# Tuning an antibody Fv against a DUF2188 protein

The target is a DUF2188 domain-containing protein from the FCB group of bacteria.

Target sequence: MAKTKVHVIPSGDKWAVKKEGNIKASAVTDTQADAIKIAIPIAKQEKSSVVIHRPDGSIRDTDSYGDESKVKDTKH

Starting Fv: VH: QVQLVQSGAEVKKPGASVKVSCKAFGYISIEHAVHWVRQAPGQGLEWVGWIIPLFGTANYAQKFQGRVTMTRDTSISTAYMELSRLRSDDTAVYYCARPTVYSRKGSGWAYWGQGTMVTVSS VL: DIQMTQSPSSVSASVGDRVTIACRASQSVGNALNWYQQRPGKAPQLLIYAASNLQSGVPSRFSGSGSGTDFTLTINSLQPEDFATYYCQQTFSVHVTFGGGTKLEIK

Folding the sequences together gives this model.
């Protein structure tokens, strides 16, 4: 059963924390760092991952907070 | 390897709308953005906006706010760009592009569609 | 929006020459700067990503350098197939922008 990941994505000039499957953001912050701070406890509660996006929408990093192994964008 | 295939050329009158499609073949990440870029004849590249297919969340260049809508259908791996209230200066080749699915050090856009010529004339 | 200024707008050079193309950002873009080659009638092709990383399949005569606001694309030993237009692109901001392009003509 897939766990609900938490994404940190750009939203205009701000950053949104969005759970997969949700229409509305869980939070909107001025900086990516602040959005990540909010995303981490949500991902821990879900026992899932935080997916951090770059400003162009590509994935910067994925951090696991559960039974899943850590997954990072490190392959080349 | 990813291939992006766009819908065919369109001729439109001023005031009409156009909807261009971009279908992806090969490995597809719905978590990565799909970008749209246009190029008027003899001119440079102009970014229009992007959409993240997973959420349908889009961000548009200010110039296109209110006239562009980006959507997707993940069941057929297709993104769409619709531009309304067309003017003659919207005549351009419209490209879709995607960041590299795997990017160790950054986000270069390695995957581009073939382009869709949209001609707006009376 | 972050403005990207390319220079020169066009350049004529001979096969074998070393060519440099400059790109200046109106504010720092860190290393979030890409270079593209566009041949007439074709989609742009990625050459360099993250300022200095060569895209797979791109000949080693291409190189990129710089960070912050000042960036350079260098073509060592120009080949006939390098006749094209070159664009820089910043992806530091949500609002992506391209340079105005540099048309490379072979004498």

The site combines strand residues, including H7, I9, P10 and K18, with a loop running from P55 to I59. At the start, CDR-H2 covers the strand patch and neighboring E20, while CDR-H1, CDR-H3 and CDR-L3 gather around the loop.

Binder residues are marked HC for the heavy chain or LC for the light chain, and unmarked residues belong to the target. Numbering is sequential along each chain. A script picks the changes, and each trial is compared with the template, the best design so far. All structures and effects on binding come from a computer model's judgment of the interface, with nothing measured.

## Trial 1: HC F55N/Y102W

HC F55N/Y102W underperforms in silico. In CDR-H2, the ring of HC F55 rests against H7, K18 and E20, whereas the small, polar asparagine only grazes the area. HC 102, in CDR-H3, has no lasting contact as tyrosine or tryptophan, so the lost ring is the likelier cause.

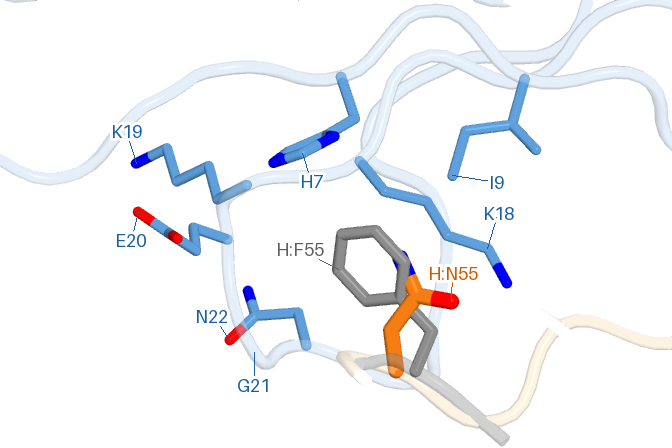
HC F55N near H7, K18 and E20, with the old side chain gray, the new one orange and target residues blue. Throughout, dashed lines are the polar contacts of just the one model drawn; the discussion ignores those that don't recur across predictions.

## Trial 2: HC A33K/W50V

HC A33K/W50V is computed to be strongly unfavorable. In the template, HC A33 of CDR-H1 sits against G57, and HC W50 of CDR-H2 spans P10 and G57. The variant cannot be placed reliably, so its contacts are unknown. Lysine may crowd the target loop, and valine may leave a hollow beside it.

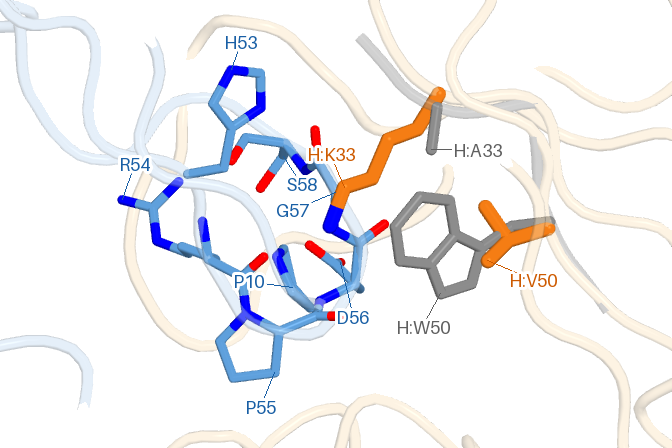
HC A33K/W50V laid onto the template's pose, near P10, D56 and G57.

## Trial 3: HC F55S and LC Y49N

Pairing HC F55S with LC Y49N comes out far behind in the prediction, and no dependable complex emerges. LC Y49 is a framework residue with no regular target contact. Serine probably cannot replace the ring lying on H7, K18 and E20, though an indirect cost from the LC change remains possible.

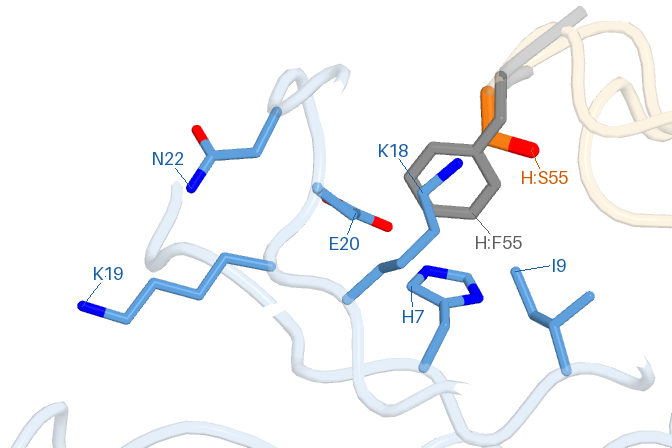
HC F55S with H7, I9, K18 and E20 of the target.

## Trial 4: HC S103W/G106D

The CDR-H3 changes HC S103W/G106D are predicted to be harmful. Both original residues skim R54. The tryptophan finds no steady partner, while the aspartate makes a backbone hydrogen bond to R54. These contacts do not explain the setback, although replacing a flexible glycine could strain CDR-H3.

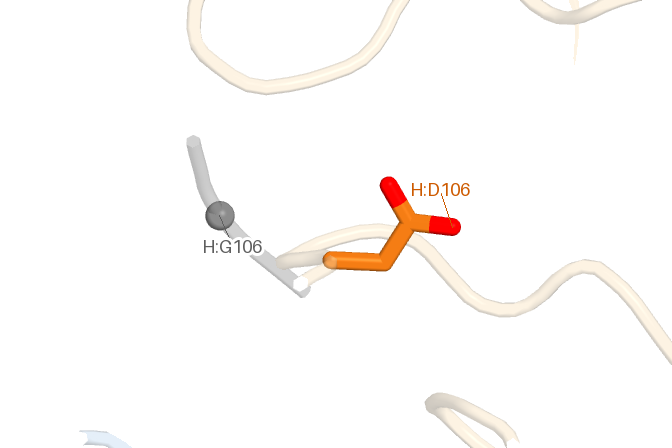
HC G106D, with the old binder laid onto the new pose.

## Trial 5: HC H32Q and LC V94P

HC H32Q with LC V94P outperforms the starting design in silico. In CDR-H1, glutamine keeps histidine's contacts with S58 and I59 and adds a hydrogen bond to the I59 backbone. Next door, HC A33 gains a backbone-to-backbone bond with G57. In CDR-L3, proline holds on to P55 but gives up valine's contact with P10.

The new bonds plausibly outweigh the losses, which include the bond from HC N59 to G12, though neither change is tested alone. Both enter the template.

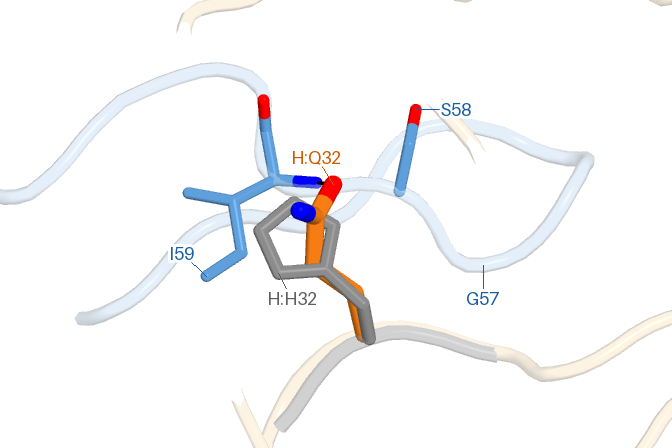
HC H32Q beside G57, S58 and I59.

## Trial 6: HC W50R/L54A

HC W50R/L54A falls far behind the new template in the prediction. Tryptophan lies against P10 and D56, which arginine only brushes, and alanine loses leucine's hold on H7 and E20. The bonds from HC A33 to G57 and HC W109 to D56 also disappear. Stripping hydrophobic bulk from CDR-H2 seems to loosen both parts of the site.

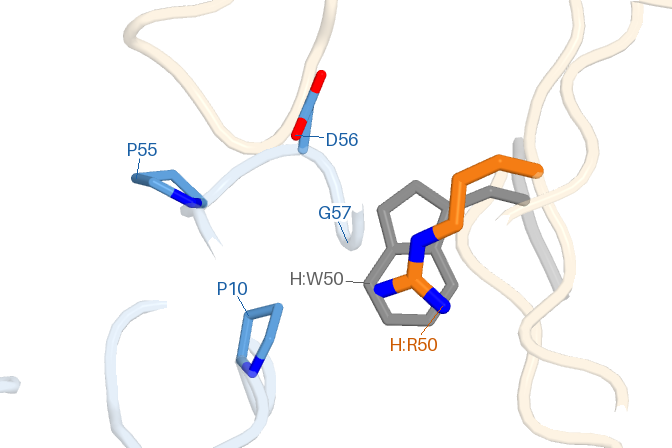
HC W50R near P10, P55, D56 and G57.

## Trial 7: HC S103H and LC S93T

HC S103H plus LC S93T is predicted to be harmless but no help, so the template stays. HC 103 bonds to R54 through its backbone, which histidine can do as well as serine. LC 93 remains at the fringe of P55.

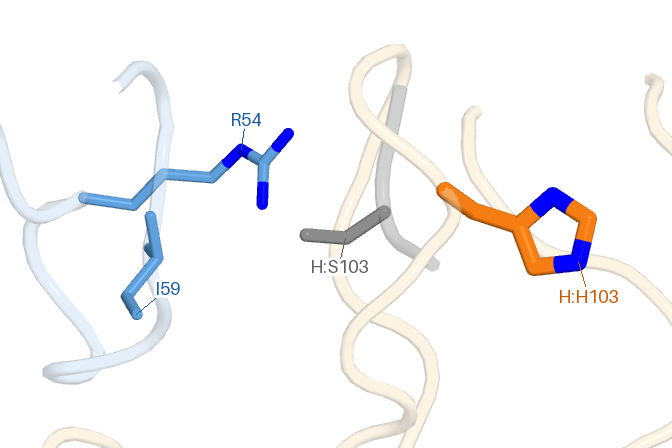
HC S103H with R54 and I59.

## Trial 8: HC F55N and LC F92M

Combining HC F55N with LC F92M is computed to be highly unfavorable. Asparagine again gives up the close fit against H7, K18 and E20, and a new hydrogen bond from HC T57 to K18 apparently cannot compensate. LC 92 only grazes P55 before and after, so suspicion returns to the missing HC F55 ring.

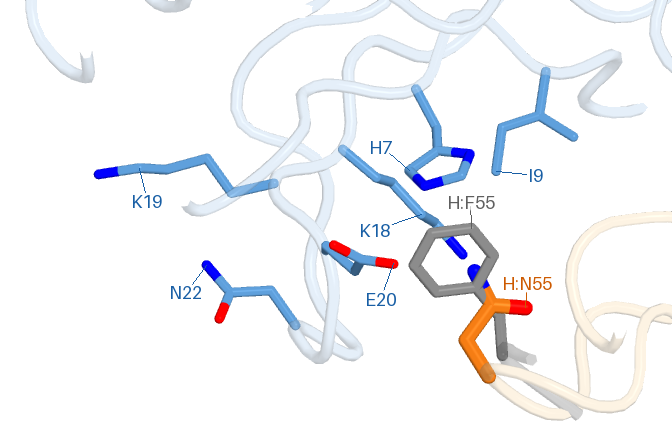
HC F55N among H7, I9, K18, E20 and N22.

## Trial 9: HC Q32N/P99L

With HC Q32N/P99L, the design underperforms in silico. Asparagine, a carbon shorter than glutamine, keeps the bond to the I59 backbone but no longer rests on S58. In CDR-H3, leucine meets S58 as proline does, and HC W109 loses its bond to D56. Either change could be responsible.

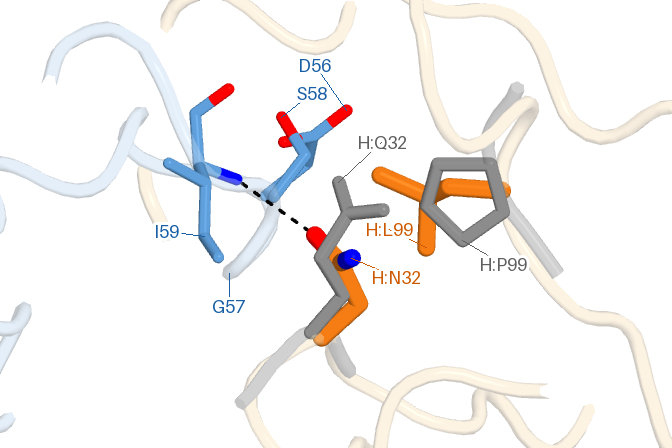
HC Q32N/P99L along the target loop from D56 to I59.

## Trial 10: HC H35R/G106V

HC H35R/G106V is predicted to be very harmful. In CDR-H1, arginine keeps histidine's bond to the D56 backbone and even adds a salt bridge with that residue. Valine stays marginal to R54, but HC S103 loses its backbone bond there. Arginine may be too large for its spot, or valine may distort CDR-H3. A new charge pair is no guarantee of a better design.

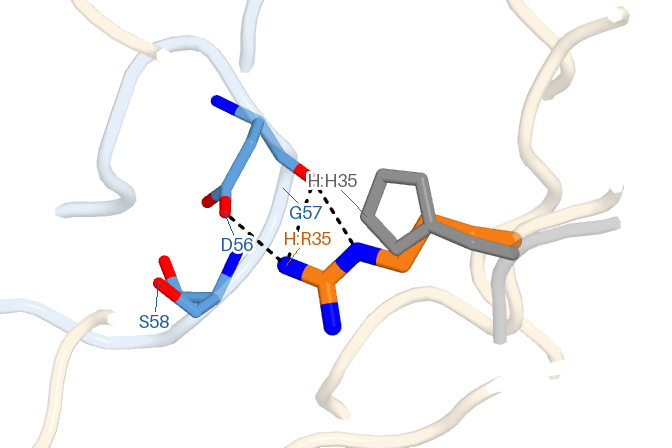
HC H35R next to D56, G57 and S58.

## Trial 11: HC F55M and LC F92R

HC F55M with LC F92R comes out behind in the prediction. Methionine still reaches H7, K18 and E20, but HC I52 slips off I9, HC L54 leaves H7 and HC W109 loses its bond to D56. LC 92 stays peripheral. A flexible hydrophobic chain may support its neighbors less well than a flat ring.

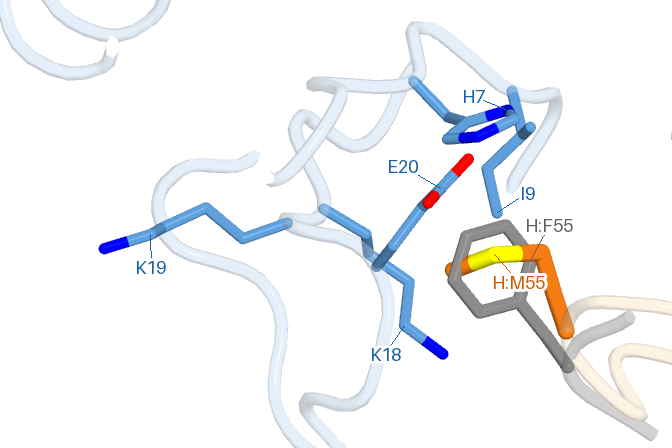
HC F55M with H7, I9, K18 and E20.

## Trial 12: HC E31A/W109L

HC E31A/W109L is computed to be favorable. In CDR-H1, HC E31 forms a salt bridge with K5 and leans on H7 and I59, but it also sits near the like-charged E20. Alanine makes only light contact. In CDR-H3, leucine drops tryptophan's hydrogen bond to D56 and finds no lasting replacement.

Meanwhile, HC W50 regains G57 and HC F55 extends to I9. Relief of charge repulsion or a better seating of CDR-H2 could explain the gain, but the two changes cannot be separated. Both are carried forward.

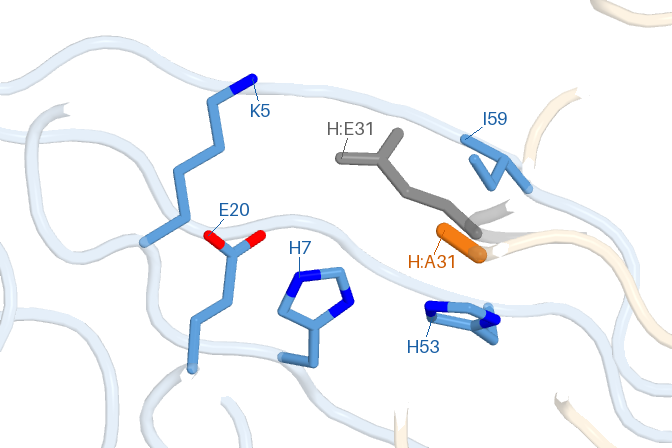
HC E31A amid K5, H7, E20, H53 and I59.

## Trial 13: HC Y102H and LC F92P

HC Y102H plus LC F92P underperforms the updated template in silico. Histidine trades tyrosine's faint contact with R60 for a firmer one with I59, while LC 92 still skims P55. The contacts offer no clear cause, though proline might bend CDR-L3 awkwardly.

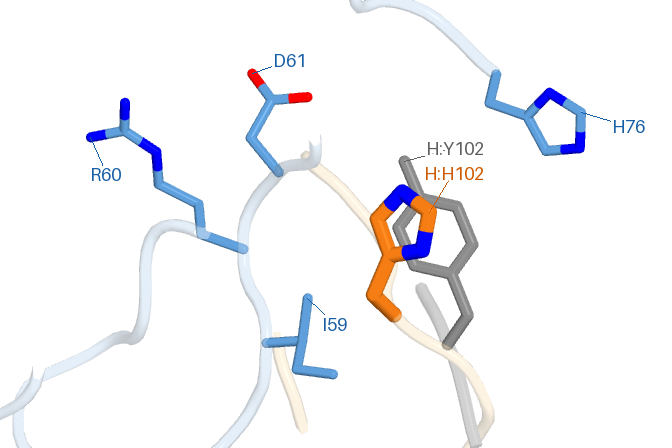
HC Y102H near I59, R60 and D61.

## Trial 14: HC H35Y and LC S93M

For HC H35Y with LC S93M, the computed effect is strongly unfavorable. Tyrosine preserves histidine's contacts with D56, and LC 93 remains marginal to P55. HC W50 and HC S107 gain hydrogen bonds to D56, yet HC A33 loses its backbone pairing with G57. As with arginine, a larger residue at HC 35 may push the target loop out of its preferred position.

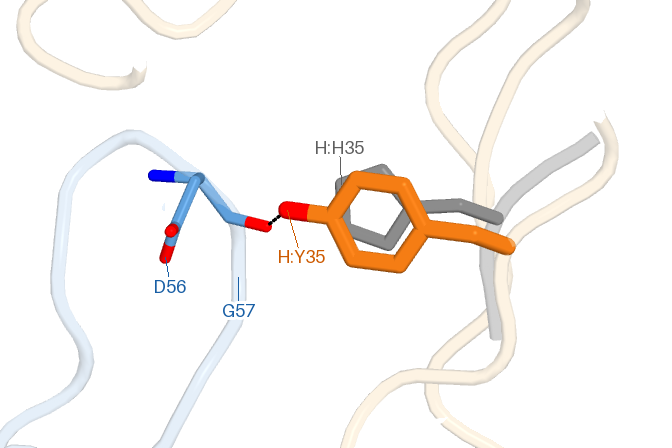
HC H35Y beside D56 and G57.

## Trial 15: HC P99L and LC S93T

HC P99L with LC S93T comes out ahead in the prediction, and both changes join the template. Their own contacts look the same, with HC 99 against S58 and LC 93 just reaching P55. The gains appear nearby: HC S107 hydrogen bonds to D56 and S58, and HC W50 to the P55 backbone.

Removing proline may let CDR-H3 settle around the target loop. However, HC P99L is part of a losing pair in trial 9 and LC S93T of a neutral one in trial 7, so any benefit may depend on the surrounding residues.

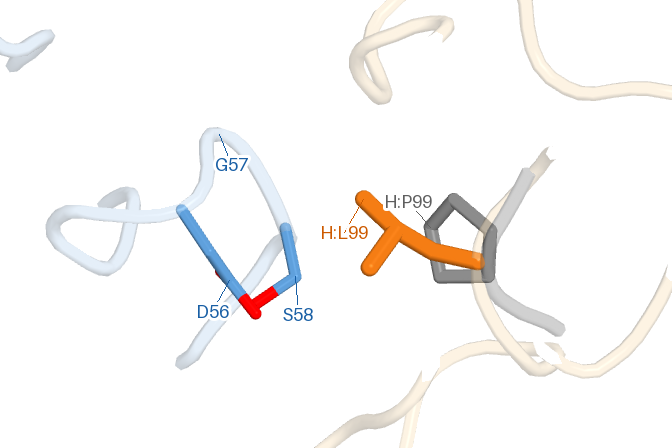
HC P99L with D56, G57 and S58.

## Trial 16: LC F92Y/H95R

LC F92Y/H95R ties with the template in silico and is not kept. Tyrosine grazes P55 as phenylalanine does, and LC 95 has no lasting target contact in either form. LC V96 gains a contact with D56 while HC R104 loses a salt bridge to D61, shifts that may offset each other.

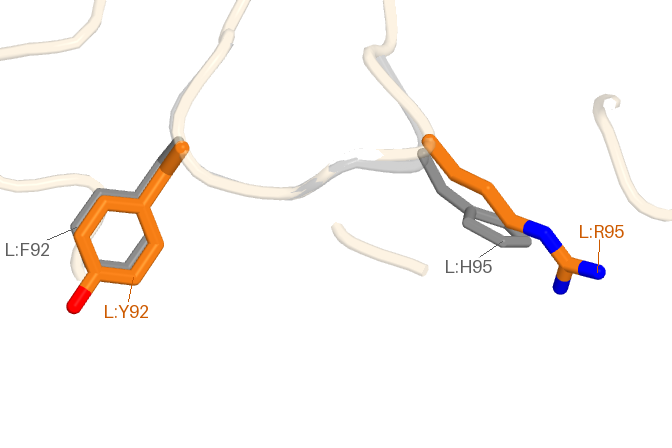
The old and new side chains of LC F92Y/H95R.

## Trial 17: LC N53I/F92Y

LC N53I/F92Y is computed to be about neutral, leaving the template as it is. LC 53, in CDR-L2, does not engage the target as asparagine or isoleucine, and LC 92 again stays at the edge of P55. Both changes probably lie too far out to matter.

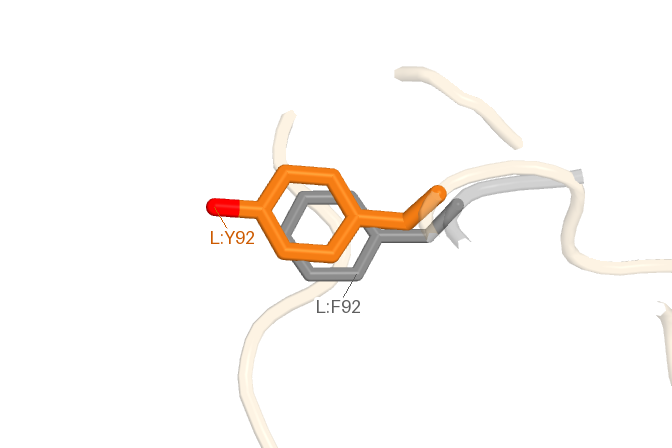
The old and new side chains of LC F92Y.

## The final design

The best design is the one from trial 15, which comes out far ahead of the start in the prediction and has a confidently modelled interface. It carries HC E31A/H32Q/P99L/W109L and LC S93T/V94P.

Final Fv: VH: QVQLVQSGAEVKKPGASVKVSCKAFGYISIAQAVHWVRQAPGQGLEWVGWIIPLFGTANYAQKFQGRVTMTRDTSISTAYMELSRLRSDDTAVYYCARLTVYSRKGSGLAYWGQGTMVTVSS VL: DIQMTQSPSSVSASVGDRVTIACRASQSVGNALNWYQQRPGKAPQLLIYAASNLQSGVPSRFSGSGSGTDFTLTINSLQPEDFATYYCQQTFTPHVTFGGGTKLEIK

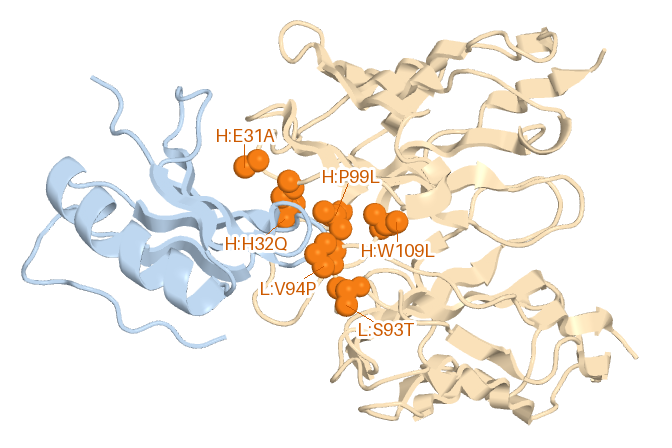
The final complex, with the target pale blue, the binder pale orange and the changed side chains as orange spheres.

## What this target wants from a binder

On the strand patch, the predictions favor large hydrophobic side chains from CDR-H2. An aromatic HC F55 covers H7, I9 and K18 through E20, supported by HC I52 and HC L54, while HC W50 bridges P10 and the target loop.

Along that loop, they favor a close fit with hydrogen bonds to the target backbone: glutamine at HC 32 for I59, a small alanine at HC 33 for G57 and histidine at HC 35 for D56. In the final model, HC L99 rests on S58, HC S107 bonds to D56 and S58, and HC Y102 to HC R104 reach R54 and I59 through D61. The light chain contributes less, with LC T91 on D56 and LC P94 on P10 and P55. A small, uncharged HC 31 paired with leucine at HC 109 is also preferred.

Because the changes come in pairs, advice on any single position is an inference. The best-supported warning is against replacing HC F55, since asparagine, serine and methionine all appear only in designs that fall behind. The predictions also discourage giving up HC W50 or HC G106, enlarging HC 33 or HC 35, and trading a snug fit for an extra salt bridge.